Changing an antibody Fv against a four helix bundle protein

The target is a four helix bundle protein: MPFPFEKLDVYHRALSLVDEANKLSLTLKNNVPFSMLDQMNRAALSVPLNISEGCGRWGAKDHIHFFRISRGLVFELVPLIQILQKGGFINSITYQKIYGDLQAIAQMFTGLINSLERKLPVHAT

The starting Fv, numbered sequentially along each chain, is: VH: QVQLVQSGAEVKKPGSSVKVSCKASGGSFSDYVISWVRQAPGQGLEWMGRILISYDLKNYAQKFQGRVTITADKSTSTAYMELSSLRSEDTAVYYCARLDFFPEYETLAMAYWGQGTLVTVSS VL: DIQMTQSPSSVSASVGDRVTITCRASQGIDKNLAWYQQTPGKAPKLLIYAADILQSGVPSRFSGSGSGTDFTLTISSLQPEDFATYYCQQNFDIRLTFGPGTKVDIK

Predicted structure:
Amino acid sequence: MPFPFEKLDVYHRALSLVDEANKLSLTLKNNVPFSMLDQMNRAALSVPLNISEGCGRWGAKDHIHFFRISRGLVFELVPLIQILQKGGFINSITYQKIYGDLQAIAQMFTGLINSLERKLPVHAT
Amino acid sequence: QVQLVQSGAEVKKPGSSVKVSCKASGGSFSDYVISWVRQAPGQGLEWMGRILISYDLKNYAQKFQGRVTITADKSTSTAYMELSSLRSEDTAVYYCARLDFFPEYETLAMAYWGQGTLVTVSS
Amino acid sequence: DIQMTQSPSSVSASVGDRVTITCRASQGIDKNLAWYQQTPGKAPKLLIYAADILQSGVPSRFSGSGSGTDFTLTISSLQPEDFATYYCQQNFDIRLTFGPGTKVDIK
Repeated sequence: MPFPFEKLDVYHRALSLVDEANKLSLTLKNNVPFSMLDQMNRAALSVPLNISEGCGRWGAKDHIHFFRISRGLVFELVPLIQILQKGGFINSITYQKIYGDLQAIAQMFTGLINSLERKLPVHAT
Repeated sequence: QVQLVQSGAEVKKPGSSVKVSCKASGGSFSDYVISWVRQAPGQGLEWMGRILISYDLKNYAQKFQGRVTITADKSTSTAYMELSSLRSEDTAVYYCARLDFFPEYETLAMAYWGQGTLVTVSS
Repeated sequence: DIQMTQSPSSVSASVGDRVTITCRASQGIDKNLAWYQQTPGKAPKLLIYAADILQSGVPSRFSGSGSGTDFTLTISSLQPEDFATYYCQQNFDIRLTFGPGTKVDIK
């Protein structure tokens, strides 16, 4: 039986994002400070890790919380690749692929968060 | 108006180093990408390297890797190119240029050029 | 690194002639190509970026075309100030490269 998060399309897209970030990082090795490459790789890796952390919790609010953390990490990657693009350190094909993947993943998180929020009970004490 | 003004001509001996300056005016220097290009007498253009100043991101052409160092001083709005272990074939005019990003087309080009600096390496 | 070639290496032409210069990249670069004009004793001047977009202030007799590996610069009616050397340059890769240049001389 697969783990629950393995059924999520956003989880598999996040794993592909990690591969893309690692590939870009290898291309930029020795041309970009290690601290920037390390930040990029850690942010990318944390996206699927926070998806799995959320699924390890037993409440919808915890799920929503970790999906928001994952989406924030996707947002963090956008300015990093835009700095690289403006400086000419990433080509237009690679930029458009990664930007499109970040946008799609963020939209998937937004959809999942909205779906879970609609399922939350509305309680007045 | 953006202007790039380079340091004057230099005569150097083989084995020495040269440091060419490129002073920018008329814009926000820290946002610039400064590229260095050289041209030997009667020859074509060779790209040497670039620096994105605000983040100190830099890379060099493979031919010059290990001999060239590109730096910038934000306080004086001046970029520098230093070439070490000079040889006679390093005799050239050295240009700085601002490498502009055109967001509508997602591409770069060298839109503004310095006047050039002749470096002569003679034994 | 991406190798850039240009053809012809030189051309002799008269005022009013149509001049066509070609540039080829060793791999696909989409439209990440610029053209520069250099008159003797002066710094290069940007003519065209993104393969076919004229830089501000460049006369409309200049045009660029191409995508991928094959590119063309055309001067529709050569003027006296157009006798110069023309360089293509790819800005697709992190390491920029120029073509070897094409000299346009008076016939």

Structures and binding changes alike are computed, not measured, and reflect how convincing each variant's predicted interface is.

1. Light I94->V likely disfavors complex formation. In the starting design, this CDR-L3 isoleucine rests against F89 in a target loop. Valine keeps that contact and adds target I90, so the contacts alone do not explain the decline, though a shorter side chain may fill the space less well. The starting design remains the template, meaning the best design so far, from which the next variant is made.

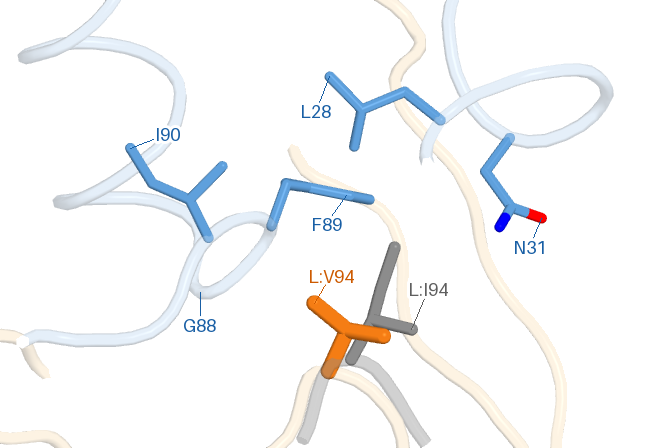
Light I94->V, with the old side chain in gray, the new one in orange and target residues, including F89 and I90, in blue. Throughout, dashed lines are the polar contacts of just the one model drawn; some don't hold up in repeat predictions, and the text doesn't count them.

2. Here's the takeaway for heavy R50->Q: predicted binding deteriorates sharply. This CDR-H2 arginine hydrogen-bonds to the backbone of target G87 and G88 and lies against G88 and F89. Glycines leave their backbone accessible, which suits a long hydrogen-bond donor. With glutamine, the complex cannot be modelled reliably, perhaps because the shorter, neutral side chain cannot anchor there. The template keeps arginine.

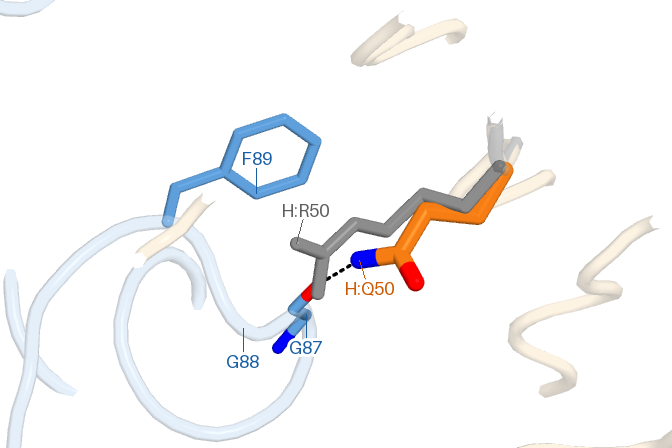
Heavy R50->Q beside target G87, G88 and F89.

3. For heavy V33->H, the predicted call is much worse. The CDR-H1 valine only grazes target K86 and G87, whereas histidine presses against G87. Closer contact need not help: a bulky, polar ring may crowd this spot or be buried without a hydrogen-bond partner. Valine stays.

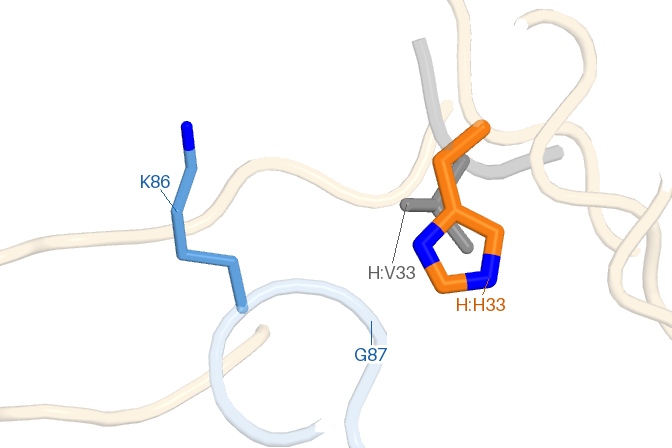
Heavy V33->H with target K86 and G87.

4. Light F92->L likely disfavors complex formation, and strongly. The CDR-L3 phenylalanine sits against target N91 and I93. Leucine touches both and even adds a hydrogen bond from its backbone to N91, so the loss is not evident from the contacts. A broad, flat ring may cover this surface better than a branched chain. The change is dropped.

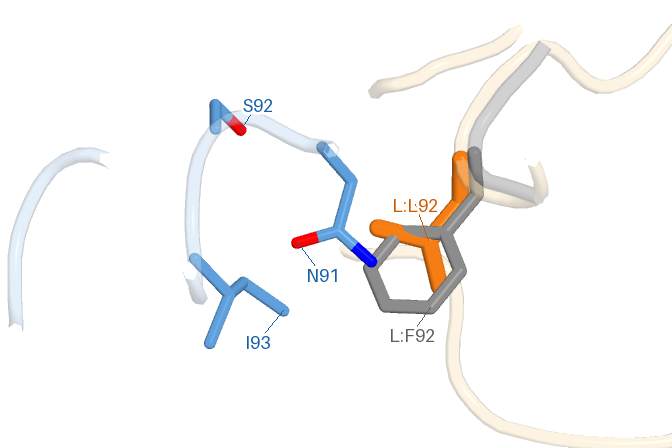
Light F92->L near target N91, S92 and I93.

5. The takeaway for light N32->S is that predicted binding holds steady. The CDR-L1 asparagine hydrogen-bonds to target S92, which the shorter serine scarcely reaches. That bond seems to be worth little, as is common where water can replace a polar partner. The template retains asparagine.

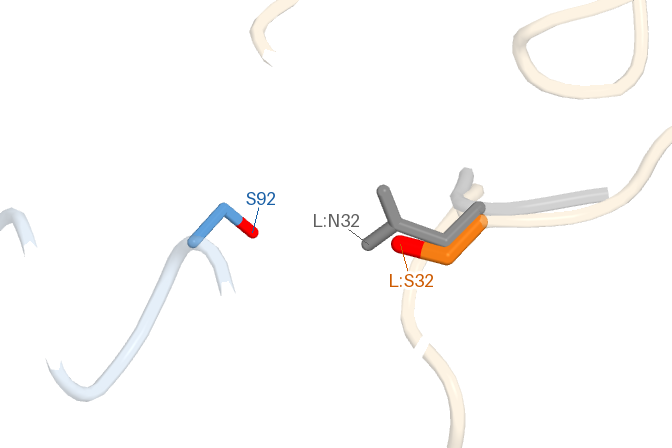
Light N32->S opposite target S92.

6. For light I94->M, the predicted call is better. Isoleucine rests only on target F89, while methionine holds F89 and extends to target L28 and N31. Its longer, flexible chain plausibly reaches surface that the branched isoleucine and valine miss. This variant becomes the template.

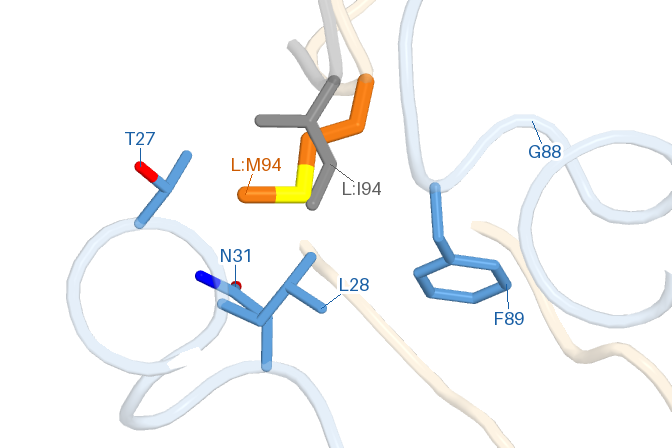
Light I94->M among target residues including L28, N31 and F89.

7. Heavy L52->V is expected to disfavor complex formation. The CDR-H2 leucine just brushes target I83, G87 and F89. Valine settles against G87, but heavy R50 loses its contact with target F89, and heavy L108 loses target G88. The smaller residue may shift the fit at its neighbors' expense. The template is unchanged.

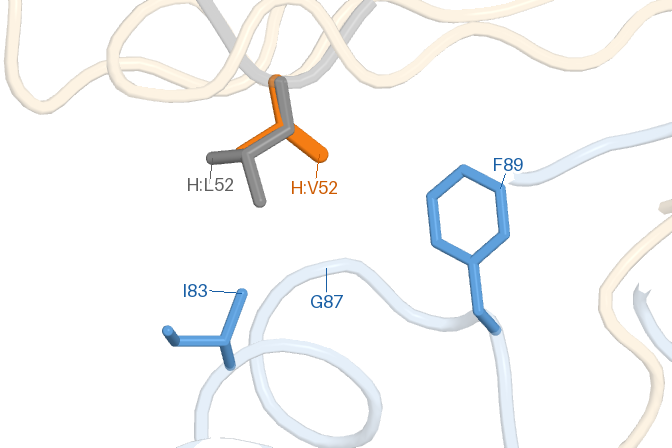
Heavy L52->V with target I83, G87 and F89.

8. Here's the takeaway for heavy E106->N: modelled binding stays about level. The CDR-H3 glutamate hydrogen-bonds to target Q96, and asparagine bonds to target Q85 instead. One polar contact replaces another, which suggests that the negative charge is not essential. Glutamate remains in the template.

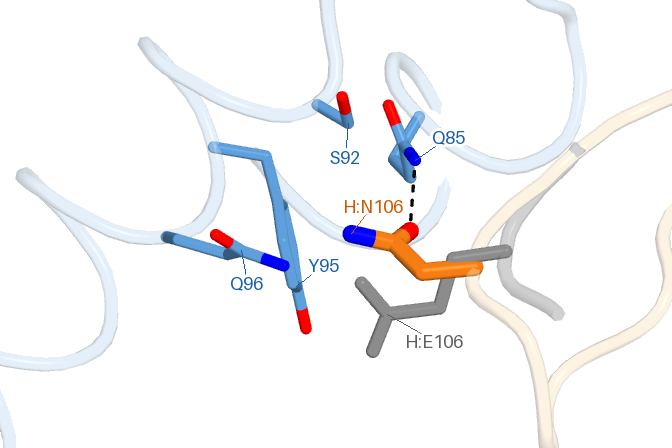
Heavy E106->N near target Q85, S92, Y95 and Q96.

9. On heavy N59->D, the computed call is far worse. The CDR-H2 asparagine lies against target N31 and F89. Aspartate keeps F89 and hydrogen-bonds to N31, and the backbone of heavy K58 gains bonds to N31 too, while heavy L108 loses target G88. Placing a charge beside the nonpolar F89 ring may cost more than the new bonds repay. Asparagine is kept.

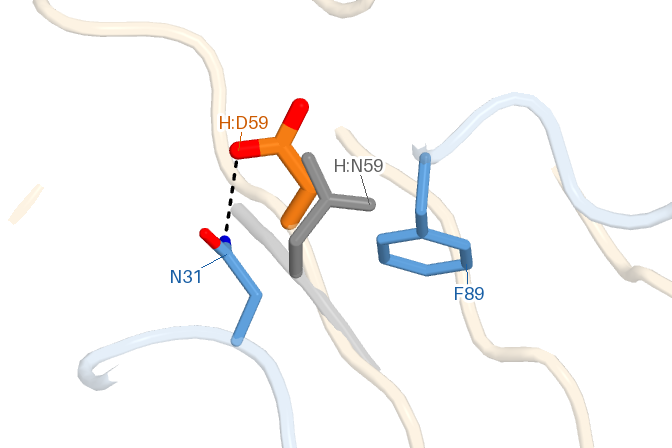
Heavy N59->D beside target N31 and F89.

10. Light M94->L likely makes complex formation less favorable. Leucine retains target F89 but gives up methionine's contacts with target L28 and N31. The two side chains are similar in size and both nonpolar, so the difference probably lies in methionine's unbranched reach. Methionine carries forward.

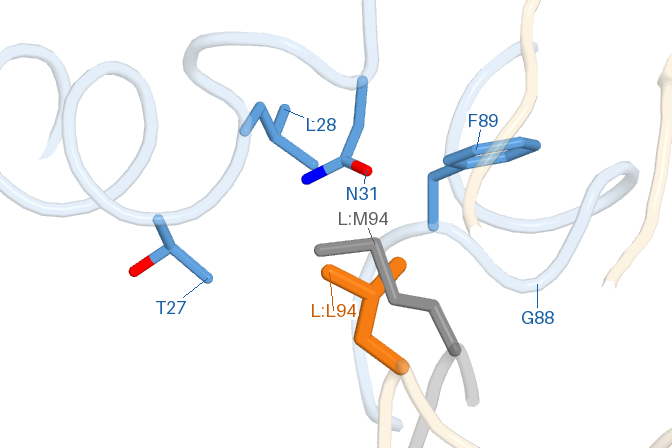
Light M94->L with target residues including L28, N31 and F89.

11. The takeaway for heavy Y55->N is a steep fall in predicted binding. In the current template, this CDR-H2 tyrosine leans on target I83. Asparagine makes only glancing contact with target M36 and I83, and heavy L108 loses target G88. A small amide seems a poor cover for these nonpolar helix residues, and tyrosine stays.

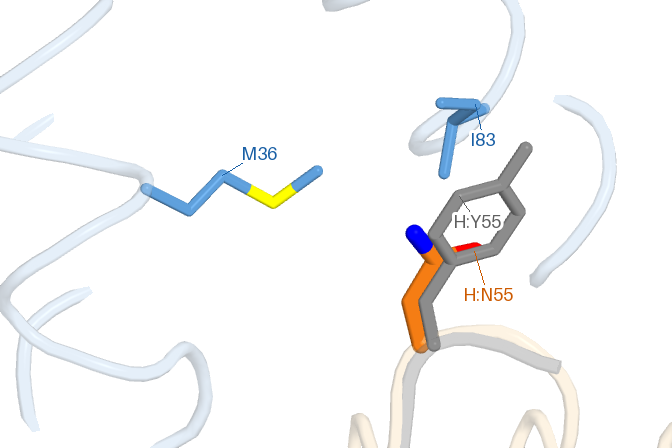
Heavy Y55->N facing target M36 and I83.

12. For heavy R50->I, the predicted call is much worse. The template's arginine bonds to the backbone of target G87 and lies along G88 and F89. The isoleucine variant yields no trustworthy arrangement of the complex, so its contacts cannot be read. Its side chain cannot donate a hydrogen bond, which may be part of the problem. The change is discarded.

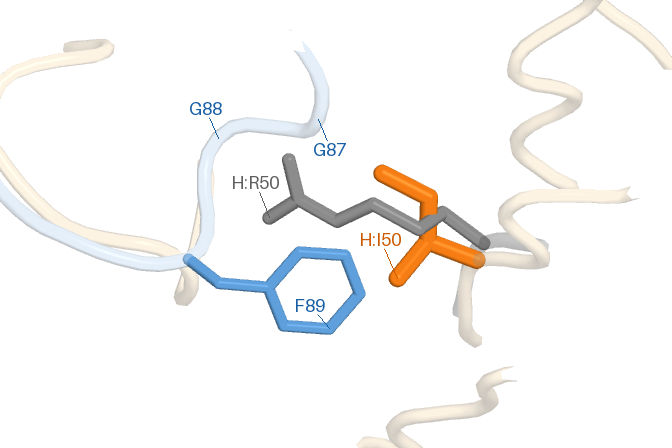
Heavy R50->I, laid onto the earlier design's pose, with target G87, G88 and F89.

13. Heavy R50->S likely disfavors complex formation by a wide margin. Arginine's hold on target G87, G88 and F89 again gives way to an uncertain placement. Serine can hydrogen-bond but is very short. Together with glutamine and isoleucine, it suggests that neither polarity nor bulk replaces arginine's reach and charged donor group. Arginine remains.

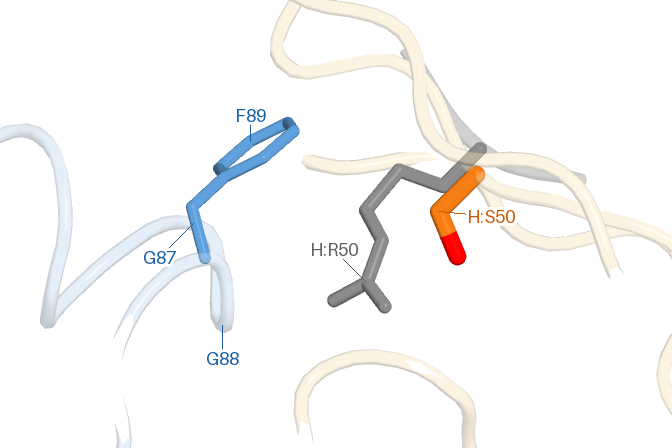
Heavy R50->S near target G87, G88 and F89.

14. Here's the takeaway for heavy L52->F: predicted binding improves. Where leucine only skims the target, phenylalanine sits against I83, K86 and G87 at the end of a target helix. The larger ring appears to fill an underused space, consistent with the decline for the smaller valine. This variant is the new template.

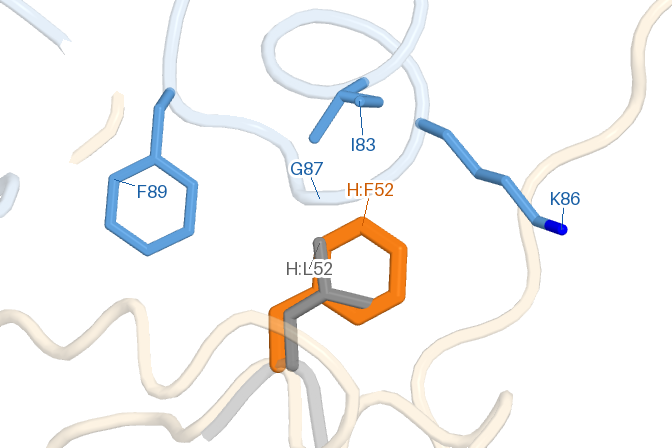
Heavy L52->F with target I83, K86, G87 and F89.

15. On heavy L57->M, the computed call is better. The CDR-H2 leucine touches target V32, P33 and F89, and methionine trades P33 for L84. Elsewhere, heavy Y55 picks up target M36, light M94 regains target L28, and the heavy K58 backbone bonds to target N31, while heavy N59 loses N31. A flexible chain may fit this nonpolar patch better and let its neighbors settle. The change joins the template.

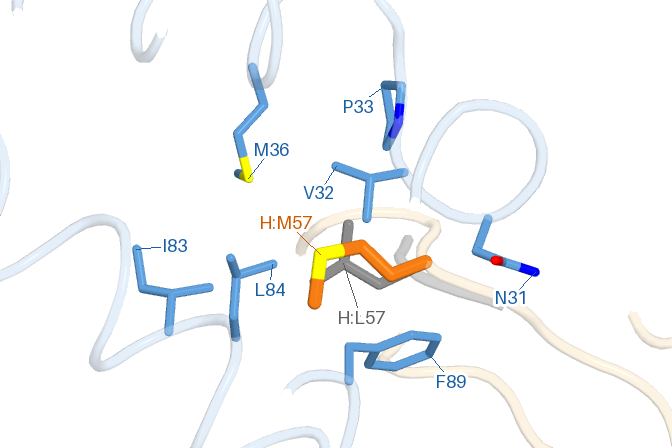
Heavy L57->M among target residues including V32, P33, L84 and F89.

16. Heavy L108->N likely leaves complex formation about the same. The CDR-H3 leucine rests on target G88, whereas asparagine hydrogen-bonds to the backbone of target K86. Exchanging a nonpolar contact for a polar one appears to be an even trade here. The template keeps leucine.

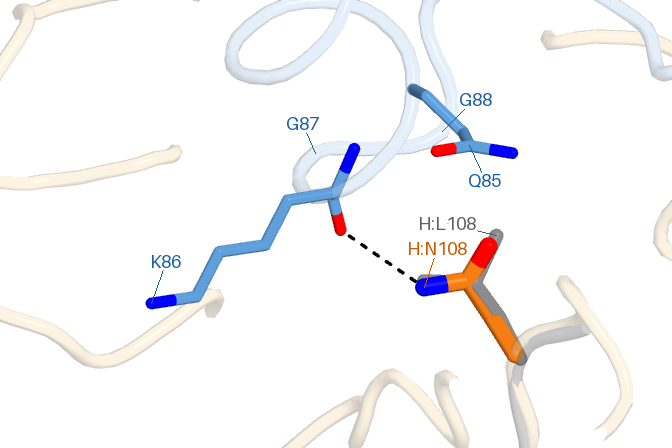
Heavy L108->N beside target Q85, K86, G87 and G88.

17. The takeaway for light F92->I is that predicted binding deteriorates. Phenylalanine spans target N91 and I93, but isoleucine reaches only N91. Since leucine touches both and still fares poorly, the ring's shape probably matters beyond that lost contact. Phenylalanine stays.

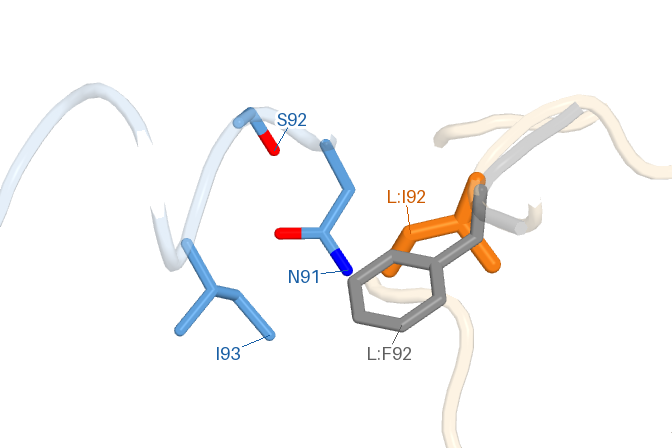
Light F92->I with target N91, S92 and I93.

The best design overall is variant 15, which carries light I94->M, heavy L52->F and heavy L57->M. It is predicted to bind far better than the starting design, and its interface is modelled with confidence.

Its sequence is: VH: QVQLVQSGAEVKKPGSSVKVSCKASGGSFSDYVISWVRQAPGQGLEWMGRIFISYDMKNYAQKFQGRVTITADKSTSTAYMELSSLRSEDTAVYYCARLDFFPEYETLAMAYWGQGTLVTVSS VL: DIQMTQSPSSVSASVGDRVTITCRASQGIDKNLAWYQQTPGKAPKLLIYAADILQSGVPSRFSGSGSGTDFTLTISSLQPEDFATYYCQQNFDMRLTFGPGTKVDIK

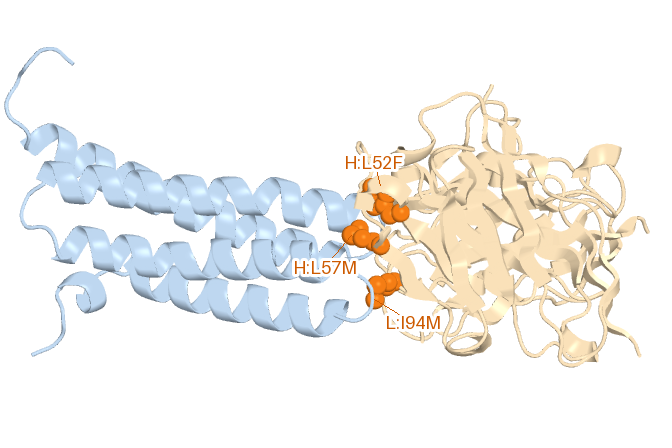
The whole final complex, with the target in pale blue, the binder in pale orange and the side chains that differ from the start as orange spheres.

The predictions favor a binder that grips the target's G87, G88 and F89, where a helix runs into a loop, and covers the nonpolar surface nearby. Heavy R50 appears to be the anchor, bonding to the backbone of target G87. Aromatic rings are favored at heavy 52 against target I83, K86 and G87, at heavy 55 against target M36 and I83, and at light 92 against target N91 and I93. Long, flexible methionines suit heavy 57 and light 94, where both touch target F89 and reach on to target L84 and L28 respectively. Light 32, heavy 106 and heavy 108 look more forgiving, each tolerating the one polar replacement tried.

The predictions argue against replacing heavy R50, trading the rings for smaller side chains, or using a branched residue at light 94. They also disfavor histidine at heavy 33 and aspartate at heavy 59, despite the new contacts these make. On this target, modelled binding gains come from better-fitting nonpolar side chains, and an extra hydrogen bond alone is no sign of improvement.